Student: The site on PqqD, coenzyme PQQ synthesis protein D from Spirochaetota, mixes greasy and aromatic strand residues with polar loops and charged helices. How can an antibody Fv cover the oily parts while satisfying the polar groups it buries?

The target is: MIKLHSGLGLSEIDGETVILDSRSGRYYALNGTGSRMLALVLEKGSVAAMLEAMSAEYDVPEDVLAKDWDTLRKELSSRNLLESGA

The starting Fv is: VH: EVKLVESGGGLVQPGGSLKLSCATSGFTFSDHTMYWVRQNSEKRLEWVAFIQPFLGIKFYADIVKGRFTISRDNAKNTLYLQMSRLKSEDTAMYYCTRGGPFKTPGIIEPGGMADWGQGTLVTVSA VL: DIQMTQTTSSLSASLGDRVTISCRASQDINKYLNWYQQKPDGTVKLLIFYADKLHSGVPSRFSGSGSGTDYSLTISNLEQEDIATYFCQQYDELPYTFGGGTKLEIL

Modelled complex:
């Protein structure tokens, strides 16, 4: 359900995801944790599945990771990086 | 220390060509967006072009499209601007600048043209 | 193209003053706005990016604010080294565009 806008490209520098927005020429980079969250939510298609995987991988409670995701999701949305309705 | 040194400016007649260079040091050149910005005699700043890291995607101001070509040589840590069919309105000081990415907590803000060279003067005169 | 307007082209102030320089965009630029300082010798530095974020190494007496179409640069406790021309620049949409500059002189 979470989808990036079709005008975006993804790349990696030193283990960090870089989002290229060809519409504006701007780019964004995520730190390692944010990169992993984004990769998993896109791969699994579910926030719940991503949180479960992250919790197991990082040994961190899901409610802590859910807050981190909500912060990242809001930042992506405010920068118009997510498709509407996703 | 970040250093950006432009060269290749000079006096040229309308219709002429010049190639500007920007030699860089003090950072990982291949990781950064690089820009050309110009300032005319009336002190107005105008973005000319930029080239992004890794994918090397190029963007141009409309007034230079088809006449100017931005390029980079990551092995030589050098940015270029090939200028052709020059016009009097292209007369300006041309600056090489370095952009991001720059590290920040969370999602990285794009930042700006953080480092600027001293410029190289291009004069287009009959 | 997005036009960036700095209606004040020149500003005079005294040492220790607090000055505010304004910049208006022709449309909402979503805080994608930078402020630059150009010294009389021509050197240019980034002061503020994303409307209100201070660039590394820039004194805390500089601050930025604004949203939508209206943005400001504030210099508190003005110092002699602040003699410069200040430019805003949007990066919301290509082509990226600059304001006309505001020259700051100290009496």
């Amino acid at each position: 359900m979470i989808k990036l806008h079709s005008g975006l490209g993804l790349s990696e520098i030193d283990g960090e995801t870089v989002i290229l927005d060809s519409r504006s020429g701007r780019y964004y980079a995520l730190n390692g944790t944010g990169s992993r969250m984004l990769a998993l939510v896109l791969e699994k298609g579910s926030v719940a599945a991503m949180l479960e995987a992250m919790s197991a991988e990082y040994d961190v409670p899901e409610d802590v990771l859910a807050k981190d995701w909500d912060t990242l999701r809001k930042e992506l949305s405010s920068r118009n990086l997510l498709e509407s309705g996703a | 220390e970040v250093k950006l040194v432009e060269s290749g400016g000079g006096l040229v007649q309308p219709g002429g060509s010049l190639k500007l260079s920007c030699a860089t040091s003090g950072f990982t050149f291949s990781d950064h967006t690089m820009y050309w910005v110009r300032q005319n005699s009336e002190k107005r700043l105008e973005w000319v072009a930029f080239i992004q890291p890794f994918l090397g995607i190029k963007f141009y101001a409309d007034i230079v499209k088809g006449r100017f070509t931005i390029s980079r040589d990551n092995a030589k840590n050098t940015l270029y601007l090939q200028m052709s069919r020059l016009k009097s309105e292209d007369t300006a000081m041309y600056y090489c600048t370095r952009g991001g990415p720059f590290k920040t907590p969370g999602i990285i803000e794009p930042g700006g043209m953080a480092d600027w060279g001293q410029g190289t003067l291009v004069t287009v005169s009959a | 193209d997005i036009q960036m307007t700095q209606t004040t082209s020149s500003l005079s102030a005294s040492l220790g003053d607090r000055v505010t320089i304004s910049c208006r965009a022709s449309q909402d630029i979503n805080k994608y706005l930078n402020w630059y300082q150009q010294k009389p010798d021509g050197t240019v530095k980034l002061l503020i990016f994303y409307a209100d974020k201070l660039h590394s190494g820039v004194p805390s007496r500089f601050s930025g604010s604004g949203s939508g179409t209206d943005y400001s640069l504030t210099i508190s406790n003005l110092e002699q080294e602040d003699i410069a021309t200040y430019f805003c620049q949007q990066y919301d949409e290509l082509p990226y565009t600059f304001g006309g500059g505001t020259k700051l002189e100290i009496l």

Tutor: We can compare each mutant with the template, the best design so far. All structures and shifts in binding here are computed, and none is confirmed by measurement. Numbering runs sequentially along each chain, without an antibody scheme.

Student: What happens with heavy-chain Q52->D + light-chain Y96->H?

Tutor: It comes out behind in the prediction. In the template, Q52 in CDR-H2 rests against target L20 and hydrogen-bonds to the target's G25 backbone, while Y96 in CDR-L3 bonds to the target's S24 backbone. The mutant has no reliable pose, so I can only infer that a carboxylate is costly to bury or that histidine falls short.

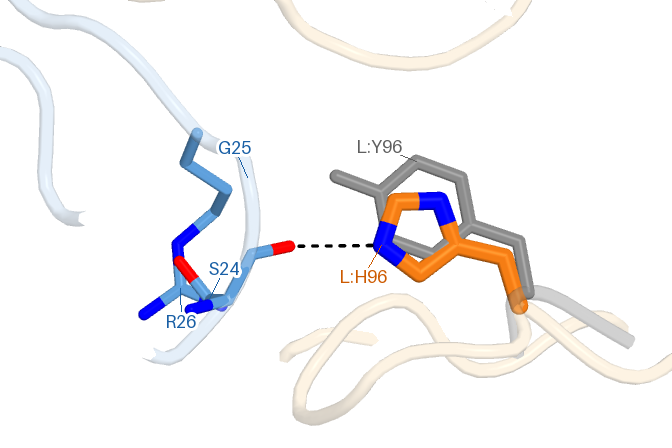
Light-chain Y96->H is shown near target S24, G25 and R26, with the old side chain gray, the new one orange and target residues blue. Each close-up shows one of several predicted models, with close polar atoms joined by dashes; the text follows the consensus of the predictions, so the two can differ.

Student: And heavy-chain F50->Y + heavy-chain G99->S + light-chain Y32->F?

Tutor: Computed binding goes down. Heavy-chain F50 normally covers target G25, and heavy-chain G99 has no stable partner. Y32 in CDR-L1 lies against target R26 and hydrogen-bonds to target Y28. Phenylalanine lacks the hydroxyl for that bond, but the new arrangement is uncertain and any of the changes could be responsible.

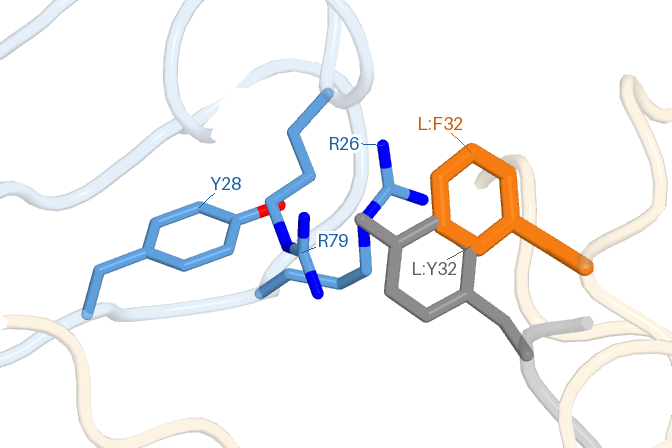
Light-chain Y32->F appears beside target R26, Y28 and R79.

Student: How about heavy-chain D31->L + light-chain Y32->D?

Tutor: It scores far below the template. D31 in CDR-H1 touches target I13 and sits near the like charge of target D14, so leucine looks reasonable there. No dependable complex emerges, but stripping the light-chain ring from target R26 may outweigh any relief.

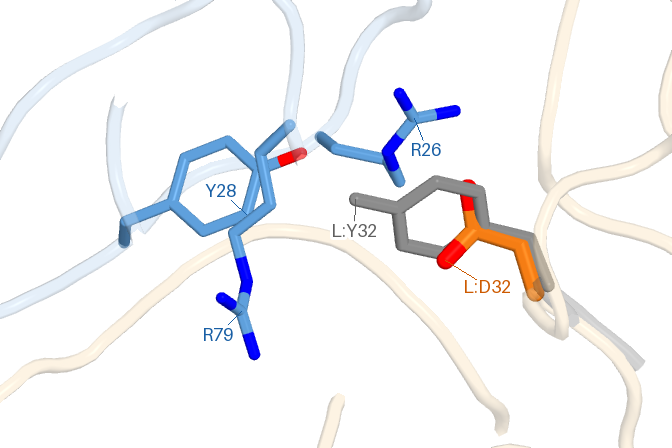
Light-chain Y32->D is overlaid on the template's pose near target R26, Y28 and R79.

Student: What does heavy-chain F54->V + light-chain Y32->E + light-chain L94->Q do?

Tutor: It is predicted to bind much more weakly, with no trustworthy placement. F54 in CDR-H2 ordinarily spans target S11, I13 and V18, and light-chain L94 meets target S24. Valine probably covers less of that largely hydrophobic patch. Again, an acid replacing light-chain Y32 offers no evident rescue, despite the target arginine nearby.

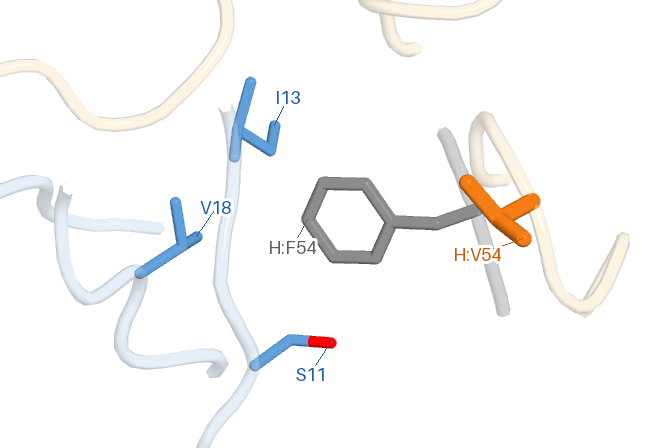
Heavy-chain F54->V is laid onto the template's pose beside target S11, I13 and V18.

Student: And heavy-chain D31->S + L55->Y?

Tutor: This mutant underperforms in silico. Serine removes the charge near target D14, while tyrosine adds bulk at a CDR-H2 position with no lasting target contact. Its binding geometry is unresolved, and the old contacts don't explain the drop.

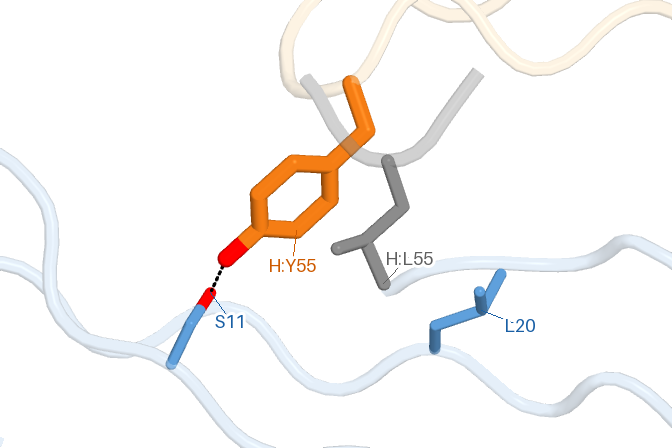
Heavy-chain L55->Y is drawn with target S11 and L20.

Student: What about heavy-chain F54->L + light-chain Y91->I + light-chain E93->D?

Tutor: It scores below the template. In CDR-L3, Y91 holds target R26 through packing and a backbone hydrogen bond, whereas E93 only grazes it. Leucine and isoleucine stay greasy but lack flat aromatic faces. Shape may therefore matter, though there is no firm pose to check.

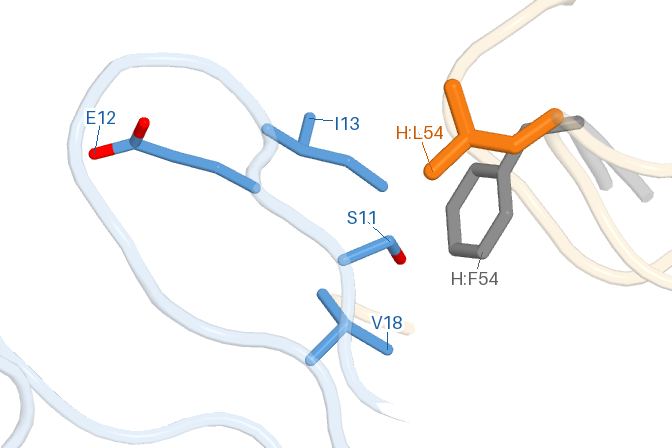
Heavy-chain F54->L is shown by target S11, E12, I13 and V18.

Student: How does heavy-chain Q52->L + heavy-chain G106->H + light-chain E93->D fare?

Tutor: It comes out far ahead in the prediction and becomes the template. G106 in CDR-H3 only skims target A29 and N31. Histidine there nestles among the target's helices, against G34, M37, T71 and L72, hydrogen-bonding to target D68 and E75 and pairing backbones with target N31. A ring with polar nitrogens plausibly suits a greasy pocket edged with acids.

Heavy-chain L52 trades glutamine's contacts for packing against target Y27. Elsewhere, heavy-chain F54 exchanges target S11 for Y27, heavy-chain I57 reaches target L20, and heavy-chain T104 bonds to target E75. Heavy-chain P101 and I108 lose their packing against target Y27 and A29, respectively, and light-chain D93 stays peripheral. Histidine has the most extensive new contacts, but no mutant isolates its contribution.

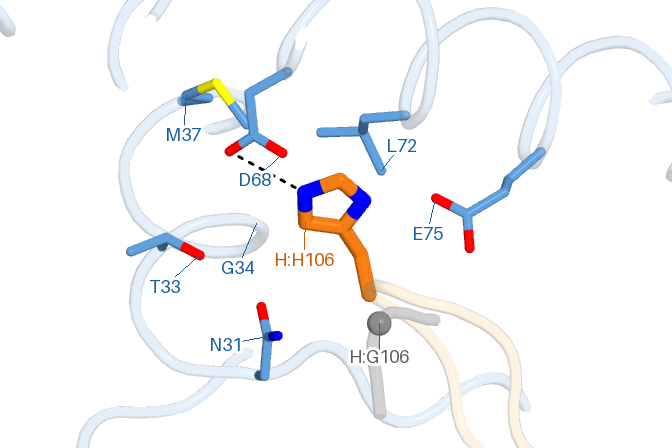
Heavy-chain G106->H appears among target N31, G34, M37, D68, L72 and E75.

Student: From that template, what about heavy-chain F54->Y + F102->M + E109->R?

Tutor: Computed binding falls sharply, and no credible pose remains. E109 in CDR-H3 forms a salt bridge with target R79 and leans on target Y28, so arginine likely turns attraction into repulsion. The mutant also adds a hydroxyl to heavy-chain F54 by the hydrophobic patch and replaces heavy-chain F102, which merely brushes target R79.

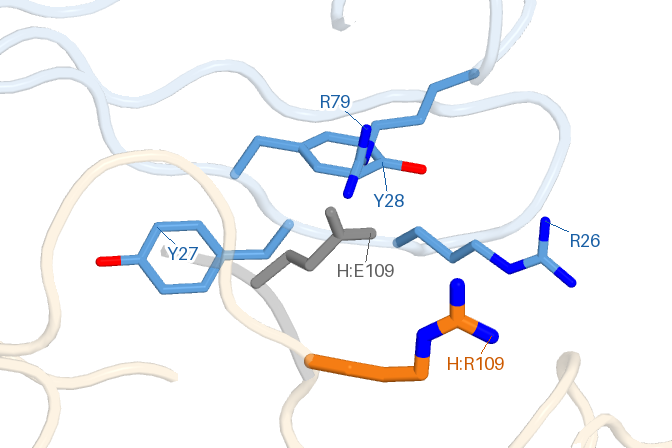
Heavy-chain E109->R is drawn near target R26, Y27, Y28 and R79.

Student: And heavy-chain T104->R + light-chain Y32->L + light-chain D92->N?

Tutor: It underperforms badly in silico. Heavy-chain T104 hydrogen-bonds to target E75 and R79, a job that may suit a small hydroxyl better than a long cation. Leucine cannot keep light-chain Y32's bond to target Y28, and asparagine removes light-chain D92's charge beside target R26. These are possible costs, since the new contacts are unknown.

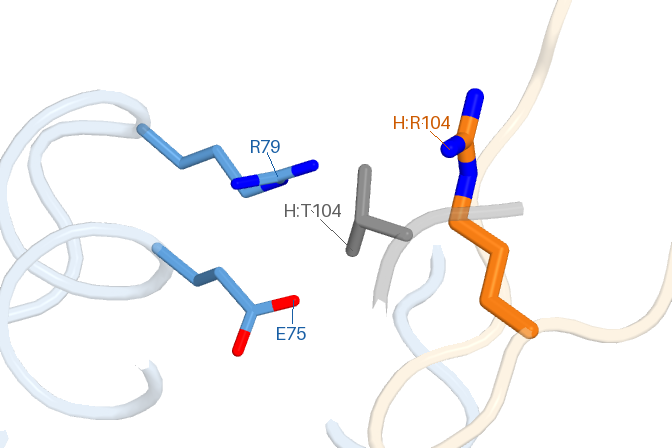
Heavy-chain T104->R is superimposed on the template's pose by target E75 and R79.

Student: What comes of heavy-chain F50->T + heavy-chain T104->H + light-chain Y32->Q?

Tutor: The prediction puts it far behind, without a clear placement. The rings lying on target G25 and R26 are gone, as is the hydroxyl linking target E75 and R79. Glutamine can hydrogen-bond, but presumably cannot reproduce tyrosine's broad face.

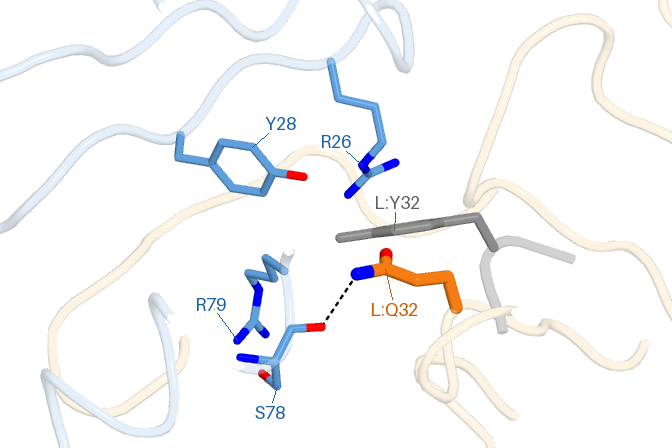
Light-chain Y32->Q is shown with target R26, Y28, S78 and R79.

Student: How about heavy-chain L55->F + heavy-chain F59->Y + light-chain L94->Y?

Tutor: It is predicted to bind more weakly. Heavy-chain F55 now presses on target S11 and I13, where leucine hardly reaches, and heavy-chain Y59 adds a hydrogen bond to the target's S22 backbone. Light-chain Y94 still contacts target R23 and S24 but loses the backbone pairing with R23, and heavy-chain I57 leaves target L20. The losses may outweigh the gains.

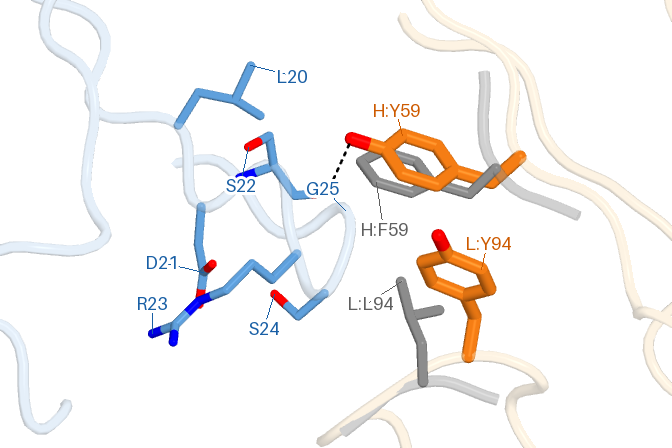
Light-chain L94->Y + heavy-chain F59->Y appear along target residues L20 through G25.

Student: And heavy-chain F54->N + light-chain D92->W?

Tutor: That scores far below the template. Where phenylalanine covers target I13, V18 and Y27, asparagine just grazes I13. Tryptophan lies against target R26 but gives up the backbone hydrogen bond to it, and heavy-chain F59 slips off target S22. Both hydrophobic cover and polar anchoring appear to suffer.

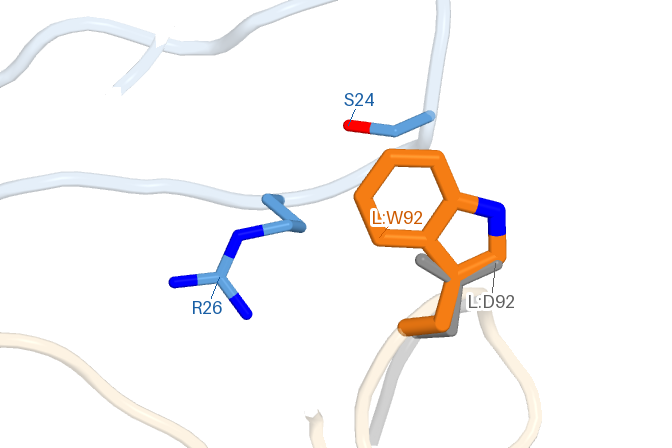
Light-chain D92->W is shown near target S24 and R26, with the template laid onto the mutant's pose.

Student: What does heavy-chain L52->Y + P105->H + E109->R give?

Tutor: Computed binding drops steeply. Heavy-chain L52 normally meets target Y27, while heavy-chain P105 fits against target T71 and E75 and makes a backbone hydrogen bond to target N31. With no settled pose, crowding, altered loop shape and charge reversal opposite target R79 are all candidates.

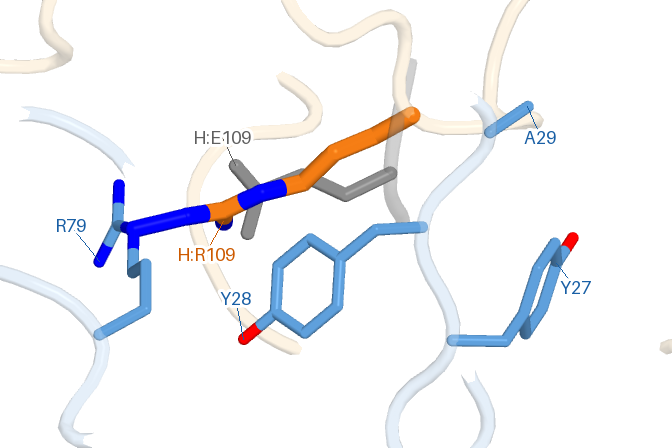
Heavy-chain E109->R appears beside target Y27, Y28, A29 and R79.

Student: What about heavy-chain L55->G + P101->L?

Tutor: It is predicted to bind more tightly, and both changes join the template. Glycine gives up a faint touch on target S11. In CDR-H3, leucine just reaches target Y27, where proline has no steady contact. These contacts don't explain the gain; the loops may settle more easily, but neither change can be credited alone.

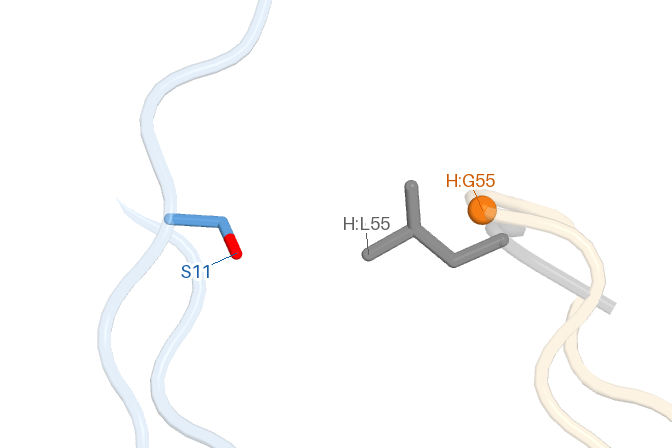
Heavy-chain L55->G is drawn next to target S11.

Student: And heavy-chain F50->L + E109->K + P110->T?

Tutor: It falls far behind the new template in the prediction and cannot be placed reliably. The changes remove the phenyl ring over target G25 and the proline against target Y27, and put another cation opposite target R79. Repulsion would fit both arginine mutants at that position too, although the reversal never occurs alone.

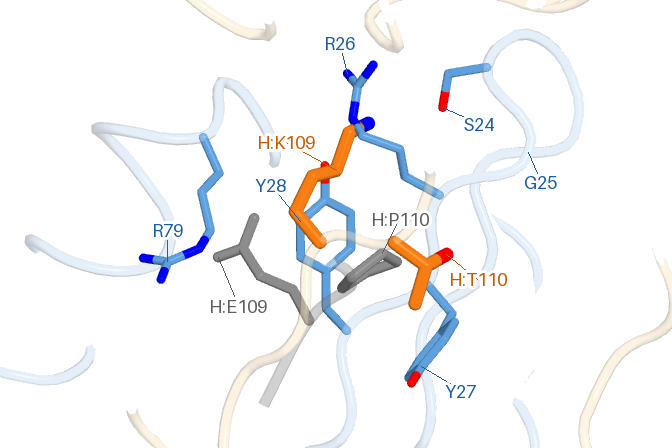
Heavy-chain E109->K + P110->T are overlaid on the template's pose near target S24 through Y28 and R79.

Student: Which design is best overall?

Tutor: The one carrying heavy-chain Q52->L + L55->G + P101->L + G106->H and light-chain E93->D. It is predicted to bind far more tightly than the start, with a confidently modelled interface.

Its sequence is: VH: EVKLVESGGGLVQPGGSLKLSCATSGFTFSDHTMYWVRQNSEKRLEWVAFILPFGGIKFYADIVKGRFTISRDNAKNTLYLQMSRLKSEDTAMYYCTRGGLFKTPHIIEPGGMADWGQGTLVTVSA VL: DIQMTQTTSSLSASLGDRVTISCRASQDINKYLNWYQQKPDGTVKLLIFYADKLHSGVPSRFSGSGSGTDYSLTISNLEQEDIATYFCQQYDDLPYTFGGGTKLEIL

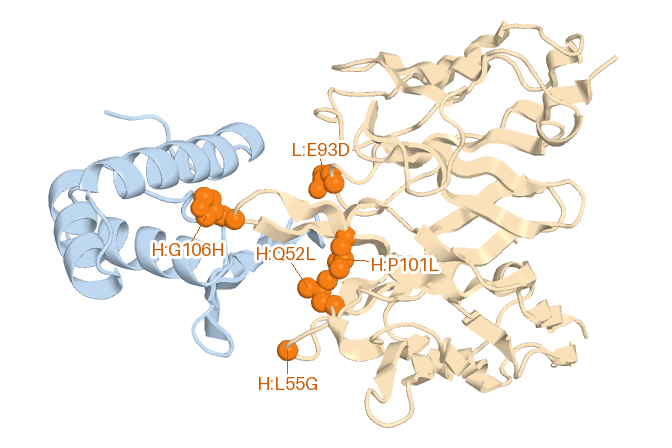
The whole final complex shows the target in pale blue, the binder in pale orange and the side chains that differ from the start as orange spheres.

Student: So what does this target want from a binder?

Tutor: At the target's helices, the predictions favor a polar ring, heavy-chain H106, reaching target D68 and E75, a small hydroxyl at heavy-chain T104, and an acid at heavy-chain E109 facing target R79. Between them, heavy-chain I107 supplies hydrophobic packing and heavy-chain I108 pairs backbones with target A29.

On the strands, they favor nonpolar cover, with heavy-chain F54 over target I13, V18 and Y27, and heavy-chain L52 alongside. Around target R23 to R26, they favor aromatics at heavy-chain F50 and light-chain Y32 and Y91, plus the hydrogen bonds of light-chain D92, L94 and Y96.

They disfavor cations facing target R79, removal of those rings, and added bulk that costs backbone hydrogen bonds. Since every mutant combines changes, each preference remains an inference.